Q: The target is thioredoxin domain-containing protein 17 from Penaeus, possibly a single domain of it: MVQKIAVEGFDAFVEAVEPFKASGKPVFVLFSGSKTSGGVSWCPDCVTAEPVVKGAVDKAAPEDAVFIYVGVGGRDFWKDPNCVFRTDARTKLKSVPTLMKYGTAQRLEEEQCAKADMVEMLFEDA

The starting design is a 76-residue minibinder: DEEEKAVKELKKKIKKLWEEISEDKIDEKEFNKIMKEMQEEVVDNKALSRKIKKKMIRKLWSLKELFEEKQKKKKQ

Co-folded model of the target and the binder:
């Protein structure tokens, strides 16, 4: 079973990836619009992508992989062009959802994250 | 056959994009647009087997690595 971690915000994301930087383990991160009080992301594309990505990870990713779910914050925070998830060199997000192989250029964005074949191919290329 | 023809056409597009990266003739916005379009073309191409789709997607990710390495060197 792939190790799974869920965090909220950029600082928690940094702390979550830190133990694995030198491990050699594949680290996959799904960045999603944070969940509102109703338990559902404010981001419709993220709502669609989440079950596809979560359903694919145990099927397609290596057993030693780490999967990290990151809530990027509320809609207003994310829409700010100076949002740290958009500007920091480790993320440089353009959209949510984004599924990435951390530390590489390999990522899927928006509706791509809901295409099971693409998601599986990203996980398998570890 | 149809798969072989589709692969040939995709390889031509990949080579052209590689040349534009190498010659520094493509900016980040245009590169990201073309990359997304080509990824979708590969995945949605009914002529391609899943094995071939994986090969083509890996080639596209390699181009993205190359582009990002070129951008880093420009900032140094």
């Amino acid at each position: 079973m792939v190790q799974k971690i869920a965090v909220e915000g950029f600082d928690a994301f940094v702390e979550a990836v830190e133990p694995f930087k030198a491990s050699g383990k594949p680290v996959f991160v799904l960045f999603s619009g944070s969940k509102t009080s109703g338990g559902v992301s404010w981001c419709p594309d993220c709502v669609t992508a989440e079950p596809v990505v979560k359903g694919a990870v145990d099927k397609a990713a290596p057993e030693d992989a780490v999967f990290i779910y990151v809530g990027v914050g509320g809609r207003d925070f994310w829409k700010d062009p100076n949002c740290v998830f958009r500007t920091d060199a480790r993320t440089k997000l353009k959209s949510v959802p984004t599924l990435m192989k951390y530390g590489t250029a390999q990522r899927l964005e928006e509706e791509q994250c809901a295409k099971a074949d693409m998601v599986e191919m990203l996980f398998e290329d570890a | 056959d149809e798969e072989e023809k589709a692969v040939k056409e995709l390889k031509k597009k990949i080579k052209k994009l590689w040349e534009e990266i190498s010659e520094d003739k493509i900016d980040e916005k245009e590169f990201n647009k073309i990359m997304k379009e080509m990824q979708e073309e590969v995945v949605d191409n009914k002529a391609l087997s899943r094995k071939i789709k994986k090969k083509m997607i890996r080639k596209l990710w390699s181009l993205k690595e190359l582009f990002e390495e070129k951008q880093k060197k420009k900032k140094q």

Where do they meet?

A: Binder helices 2 and 3 lie against the target's C-terminal region, where hydrophobic M118, M121 and L122 sit among charged residues such as E111, K115, E120 and E124. A loop carrying target A105 and Q106 lies alongside. All structures and outcomes here are computed, not measured, and real binding may differ.

Q: Following E68L, how does the binder compare with the running best, our starting design?

A: It is predicted to bind comparably. In helix 3, glutamate and leucine both rest against target A105, so the charge seems dispensable. The starting design stays.

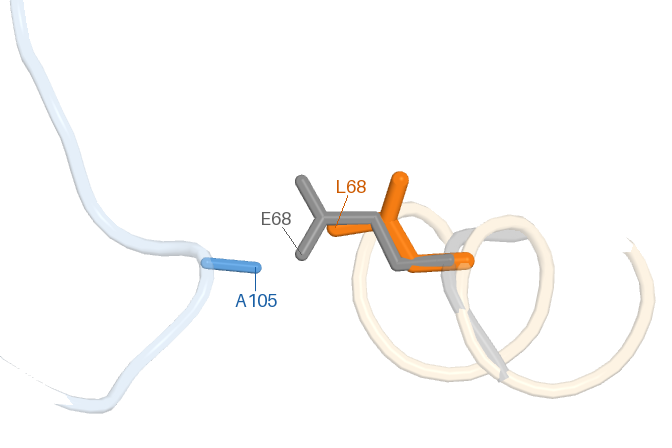
E68L beside target A105, with the old side chain gray, the new one orange and the target blue. These views use one predicted model apiece and draw its polar contacts as dashes; the text goes by what most predictions agree on, which may be fewer bonds.

Q: If we introduce E65S, should we expect improvement?

A: No, expect no meaningful change. Binder E65, in helix 3, lies against target A105 and hydrogen-bonds to its backbone, while the shorter serine only grazes it. The salt bridge to target K115 also passes from binder D44 to E40, and binder W61 leaves target M121. The mutation is not kept.

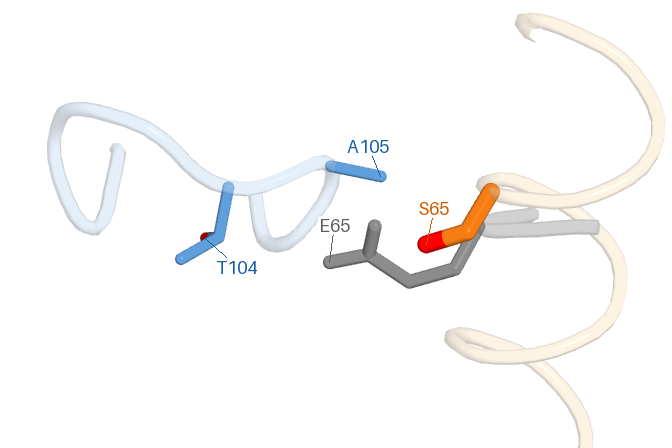
E65S with target T104 and A105.

Q: Quick check on V43W+R50M+E68V: gain, loss, or wash?

A: A large predicted loss, with no reliable placement of the binder. Originally, binder V43 in helix 2 touches target M118, R50 in helix 3 forms salt bridges with target E120 and E124, and E68 meets target A105. Methionine cannot make those bridges and tryptophan may be too bulky, but neither is tested alone.

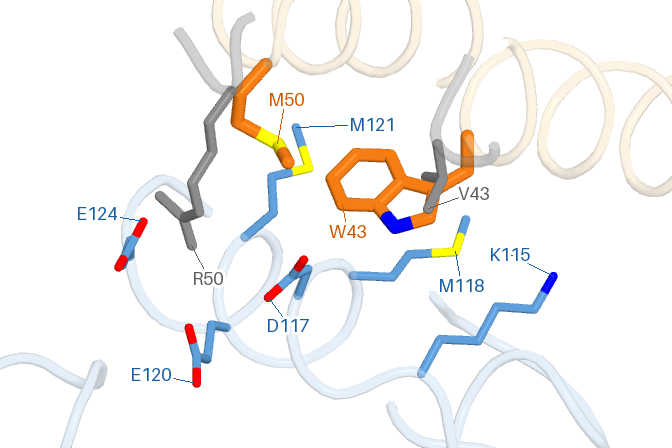
V43W+R50M with target K115, M118, E120, M121 and E124.

Q: How does K36R+W61N stack up against the running best?

A: Roughly level in the prediction, and not kept. Binder K36 in helix 2 brushes target E110, E111 and Q112, while W61 in helix 3 covers target Q106, M121 and L122. Neither replacement holds a lasting contact. The binder docks differently, so the tie says little about tryptophan's value in the original arrangement.

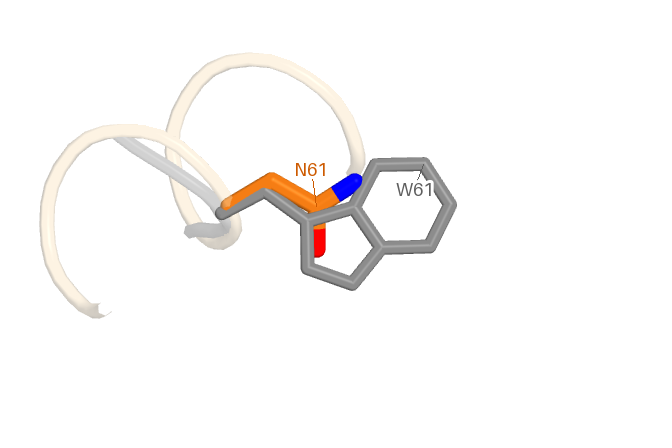
W61N, with the old binder laid onto the new placement and no target residue near enough to draw.

Q: Following K75R, how does binding compare?

A: It is predicted to be comparable, so the running best stands. Either side chain at the end of helix 3 puts a positive charge near target K92, presumably preserving the same repulsion.

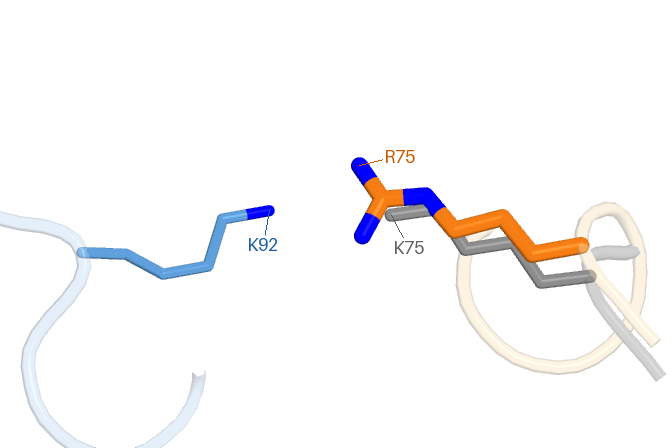
K75R near target K92.

Q: Should we expect R50M+E65P to improve the binder?

A: No, expect a decline, with no dependable docking. Methionine gives up the salt bridges to target E120 and E124. Proline replaces the glutamate bonded to target A105 and may distort helix 3. Either could be responsible.

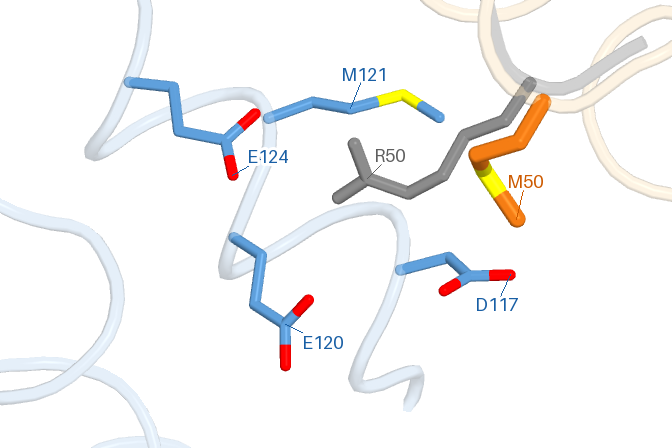
R50M, laid onto the earlier design's placement, with target D117, E120, M121 and E124.

Q: R58F: gain, loss, or wash?

A: A large predicted gain. In helix 3, arginine only skims target D125, whereas phenylalanine settles against D125 and the terminal A126. Binder K54 adds a hydrogen bond to the D125 backbone and contact with A126, and binder R50 reaches target M121, though binder E68 leaves A105. The ring probably gives the target's tail a firm surface to rest on, which a flexible arginine does not. This becomes the running best.

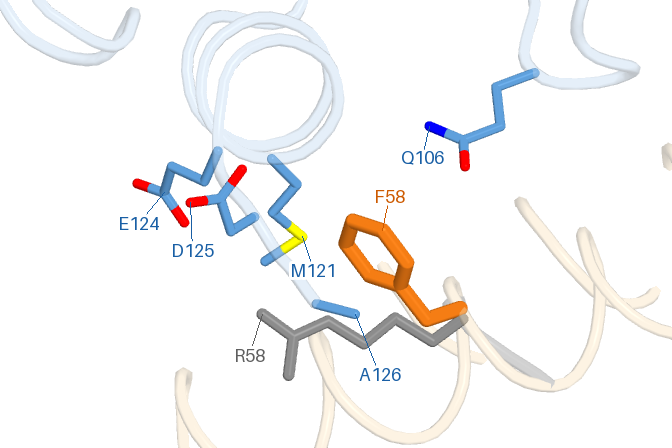
R58F with target Q106, M121, E124, D125 and A126.

Q: How does R50L+I57V+W61M stack up?

A: Far behind in the prediction. The binder shifts position, and none of these new helix 3 residues stays in touch with the target. Gone are R50's salt bridges and contact with target M121, I57's light touch on target M118 and M121, and W61's cover of target Q106 and L122. The blame cannot be divided.

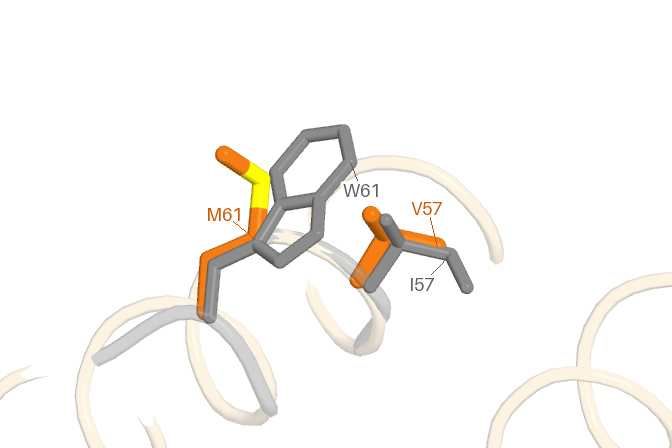
W61M+I57V, with the old binder laid onto the new placement and no target residue near enough to draw.

Q: Following W61F+E65Q+K72A, how does binding compare?

A: It is predicted to be worse. Phenylalanine still meets target Q106 and L122, and position 72 has no lasting contact either way. Glutamine stays against target A105 without the backbone hydrogen bond, and binder K64 loses its own bond there. Binder K54 also leaves target A126. Looser attachment may outweigh the new links from binder R50 to target D117 and binder F58 to target Q106.

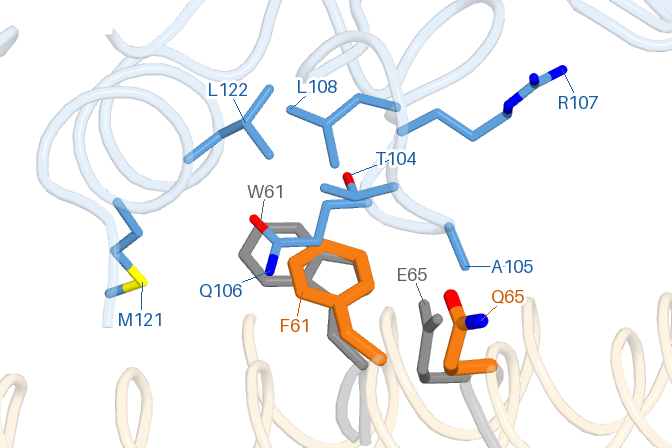
W61F+E65Q with target A105, Q106, L122 and their neighbors.

Q: If we introduce K36N+K54R+E65V, should we expect improvement?

A: No, expect a steep decline and no trustworthy complex. In the running best, binder K36 pairs with target E111, and E65 bonds to target A105. Binder K54, in helix 3, lies along target M121 and A126, pairs with E124 and bonds to the D125 backbone. Arginine keeps the charge but may not fit that arrangement, though the other mutations could equally be responsible.

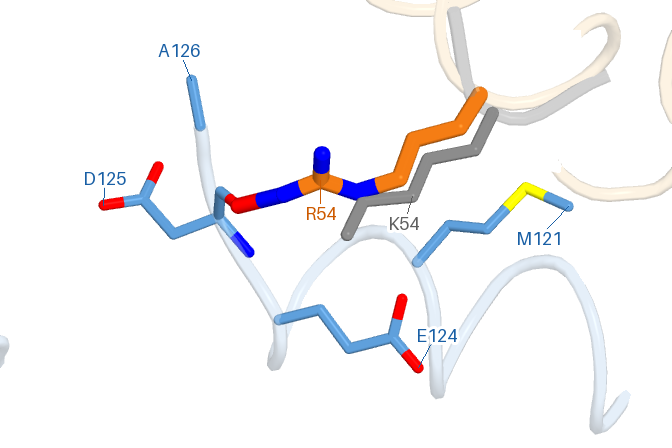
K54R with target M121, E124, D125 and A126.

Q: I57Y: gain, loss, or wash?

A: A large predicted loss, leaving the binder's placement uncertain. Binder I57 makes only glancing contact with target M118 and M121. That need not mean spare room: tyrosine may crowd the interface or bury its hydroxyl without a partner.

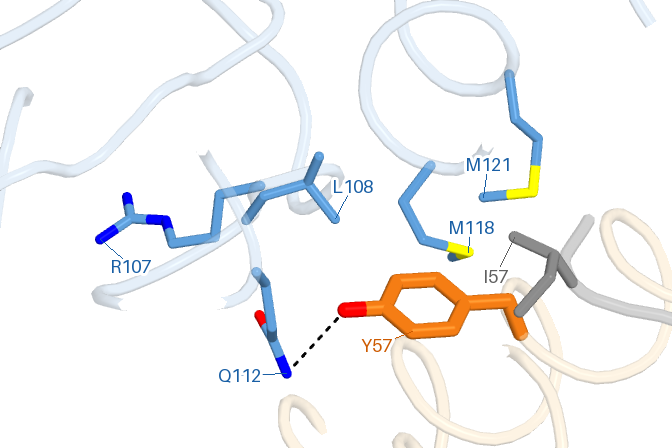
I57Y with target R107, L108, Q112, M118 and M121.

Q: How does Q39T+K54H stack up?

A: Far behind, as modelled, with no convincing docking. Binder Q39 in helix 2 hydrogen-bonds to target Q112, which threonine may be too short to reach. Histidine, shorter than lysine and mostly neutral, seems ill suited to K54's bonds with target E124 and D125. Their separate effects are unknown.

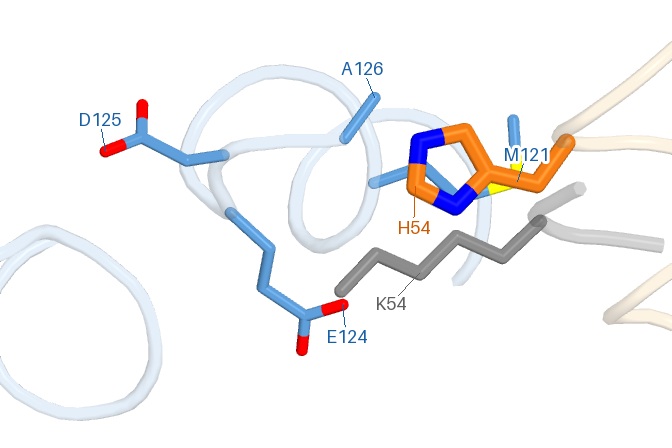
K54H with target M121, E124, D125 and A126.

Q: Following K36F+Q39L, how does binding compare?

A: It is predicted to be better. Position 36 trades its salt bridge with target E111 for a ring lying across E109, E111 and Q112. Position 39 trades its hydrogen bond for contact with target M118. Binder E40 now bonds to target Q112 and pairs with K115, and binder W61 bonds to the target R107 backbone. The pair probably buries more surface while E40 takes over the polar work. Both mutations enter the running best.

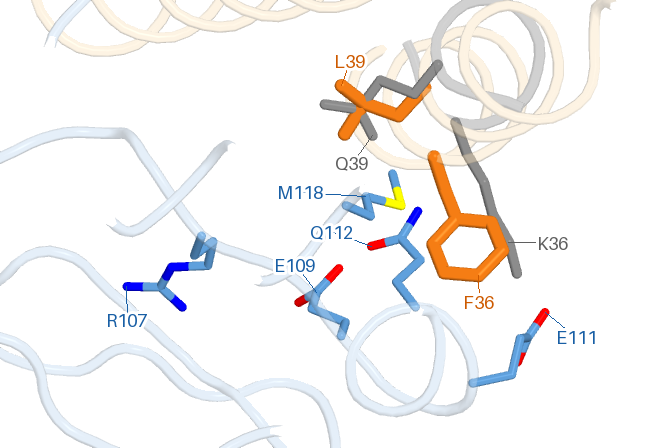
K36F+Q39L with target E109, E111, Q112 and M118.

Q: Should we expect N32D+L39N to improve on that?

A: No, expect a sharp decline. In helix 2, aspartate keeps position 32 against target K94 and adds a salt bridge. Asparagine at 39, however, leaves target M118 and only brushes Q112. Binder F36, W61 and K64 also lose links to target E109, L108 and A105, respectively. Losing leucine's hydrophobic contact is a plausible cause, though not isolated.

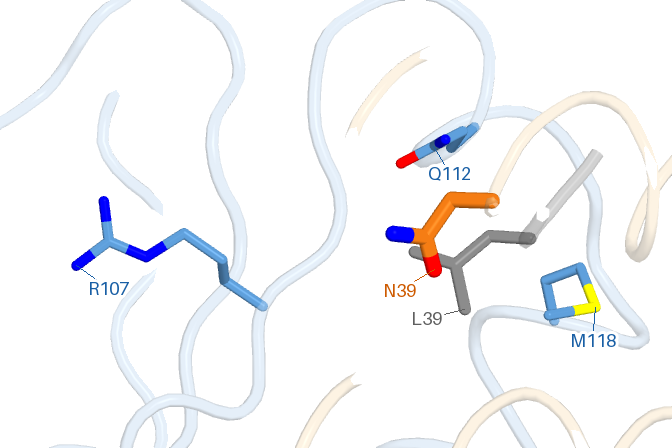
L39N with target R107, Q112 and M118.

Q: R50K: gain, loss, or wash?

A: A large predicted loss, despite the conserved charge. Arginine bridges target E120 and E124 and lies against M121, while lysine keeps only the E120 bridge. Binder K54 also slips off M121, and binder W61 off target L108. Arginine's reach and broad, flat tip seem to matter, consistent with the losses in mutants carrying methionine or leucine here.

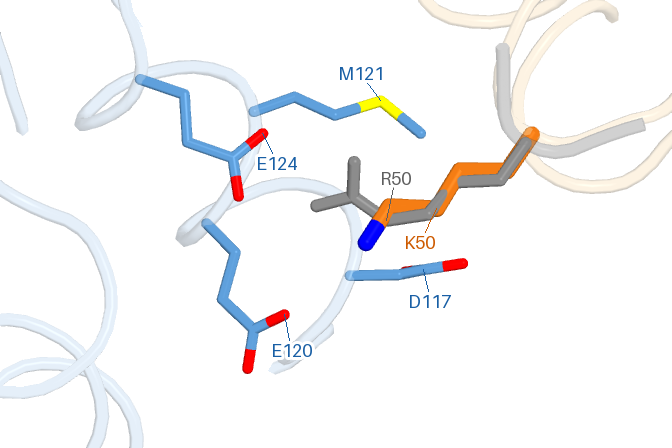
R50K with target D117, E120, M121 and E124.

Q: How does E40T+V43F+K64A stack up?

A: Ahead in the prediction. In helix 2, threonine keeps the hydrogen bond to target Q112 and removes a negative charge near E111, giving up the K115 salt bridge. Phenylalanine extends valine's contact with target M118 to K115 and D117. In helix 3, alanine removes a positive charge near target R107 but surrenders the bond to A105.

Elsewhere, binder E28 pairs with target K92, the binder F36 backbone bonds to target Q112, and binder E65 reaches target T104, while binder R50 loses target E120. Less repulsion and broader packing may both help. The three carry forward together as the running best.

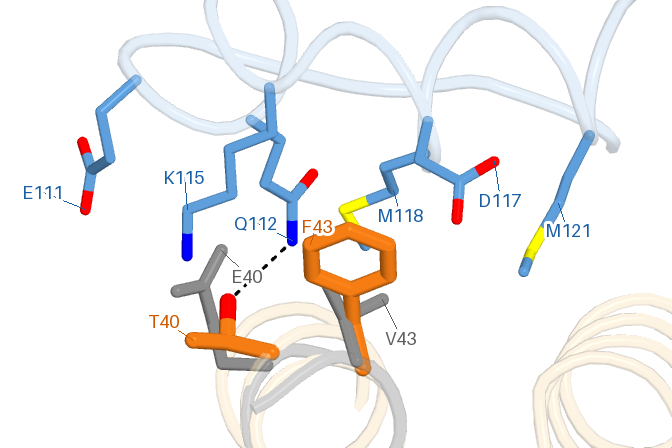
E40T+V43F with target E111, Q112, K115, D117 and M118.

Q: Following D44E+F58I+A64Q, how does binding compare?

A: It is predicted to be far worse. Glutamate at 44 in helix 2 keeps the salt bridge to target K115, and glutamine at 64 sits more fully against target A105. Isoleucine at 58, however, loses hold of target D125 and A126. Binder K53 gains target M121, but binder E28 loses target K92, and binder F36 and T40 lose their bonds to target Q112. Given the R58F result, the missing ring is the likeliest cause, though it is not isolated.

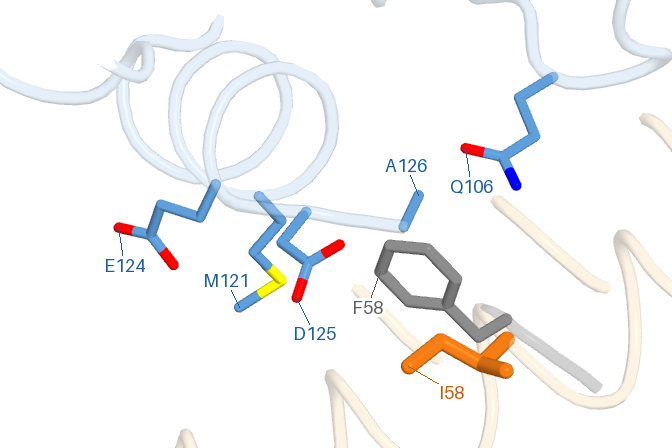
F58I with target Q106, M121, E124, D125 and A126.

Q: Which design is best overall?

A: The one carrying K36F+Q39L+E40T+V43F+R58F+K64A. It has a confidently modelled interface and is predicted to bind far better than the start: DEEEKAVKELKKKIKKLWEEISEDKIDEKEFNKIMFEMLTEVFDNKALSRKIKKKMIFKLWSLAELFEEKQKKKKQ

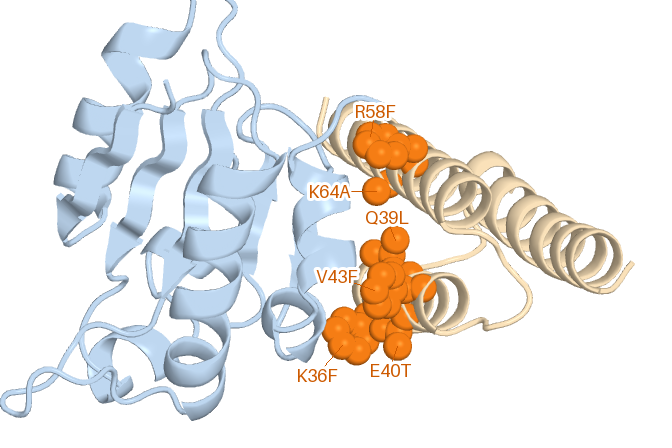
The final complex, with the target pale blue, the binder pale orange and the side chains that differ from the start as orange spheres.

Q: What does this target want from a binder?

A: The predictions favor aromatic rings spread across the site, supported by well-placed charges. The clearest single-mutation evidence is for binder F58 against target D125 and A126, and for arginine at binder position 50, which finally pairs with target D117 and E124. Binder K54 beside it and W61 over target Q106, L108 and L122 also look worth keeping.

On helix 2, the predictions favor binder F36 over target E109, E111 and Q112, and binder F43 over target K115, D117 and M118. Binder L39, T40 and A64 accompany the gains, the last two removing like charges, but all five are supported only in combination. Binder positions 68 and 75 tolerate the swaps tried, and 65 tolerates serine.

The predictions argue against tyrosine at 57 and lysine at 50 and, less directly, against replacing K54, putting a small polar residue at 39 or removing the ring at 58. Matching the target's charge does not appear sufficient without the right shape and reach.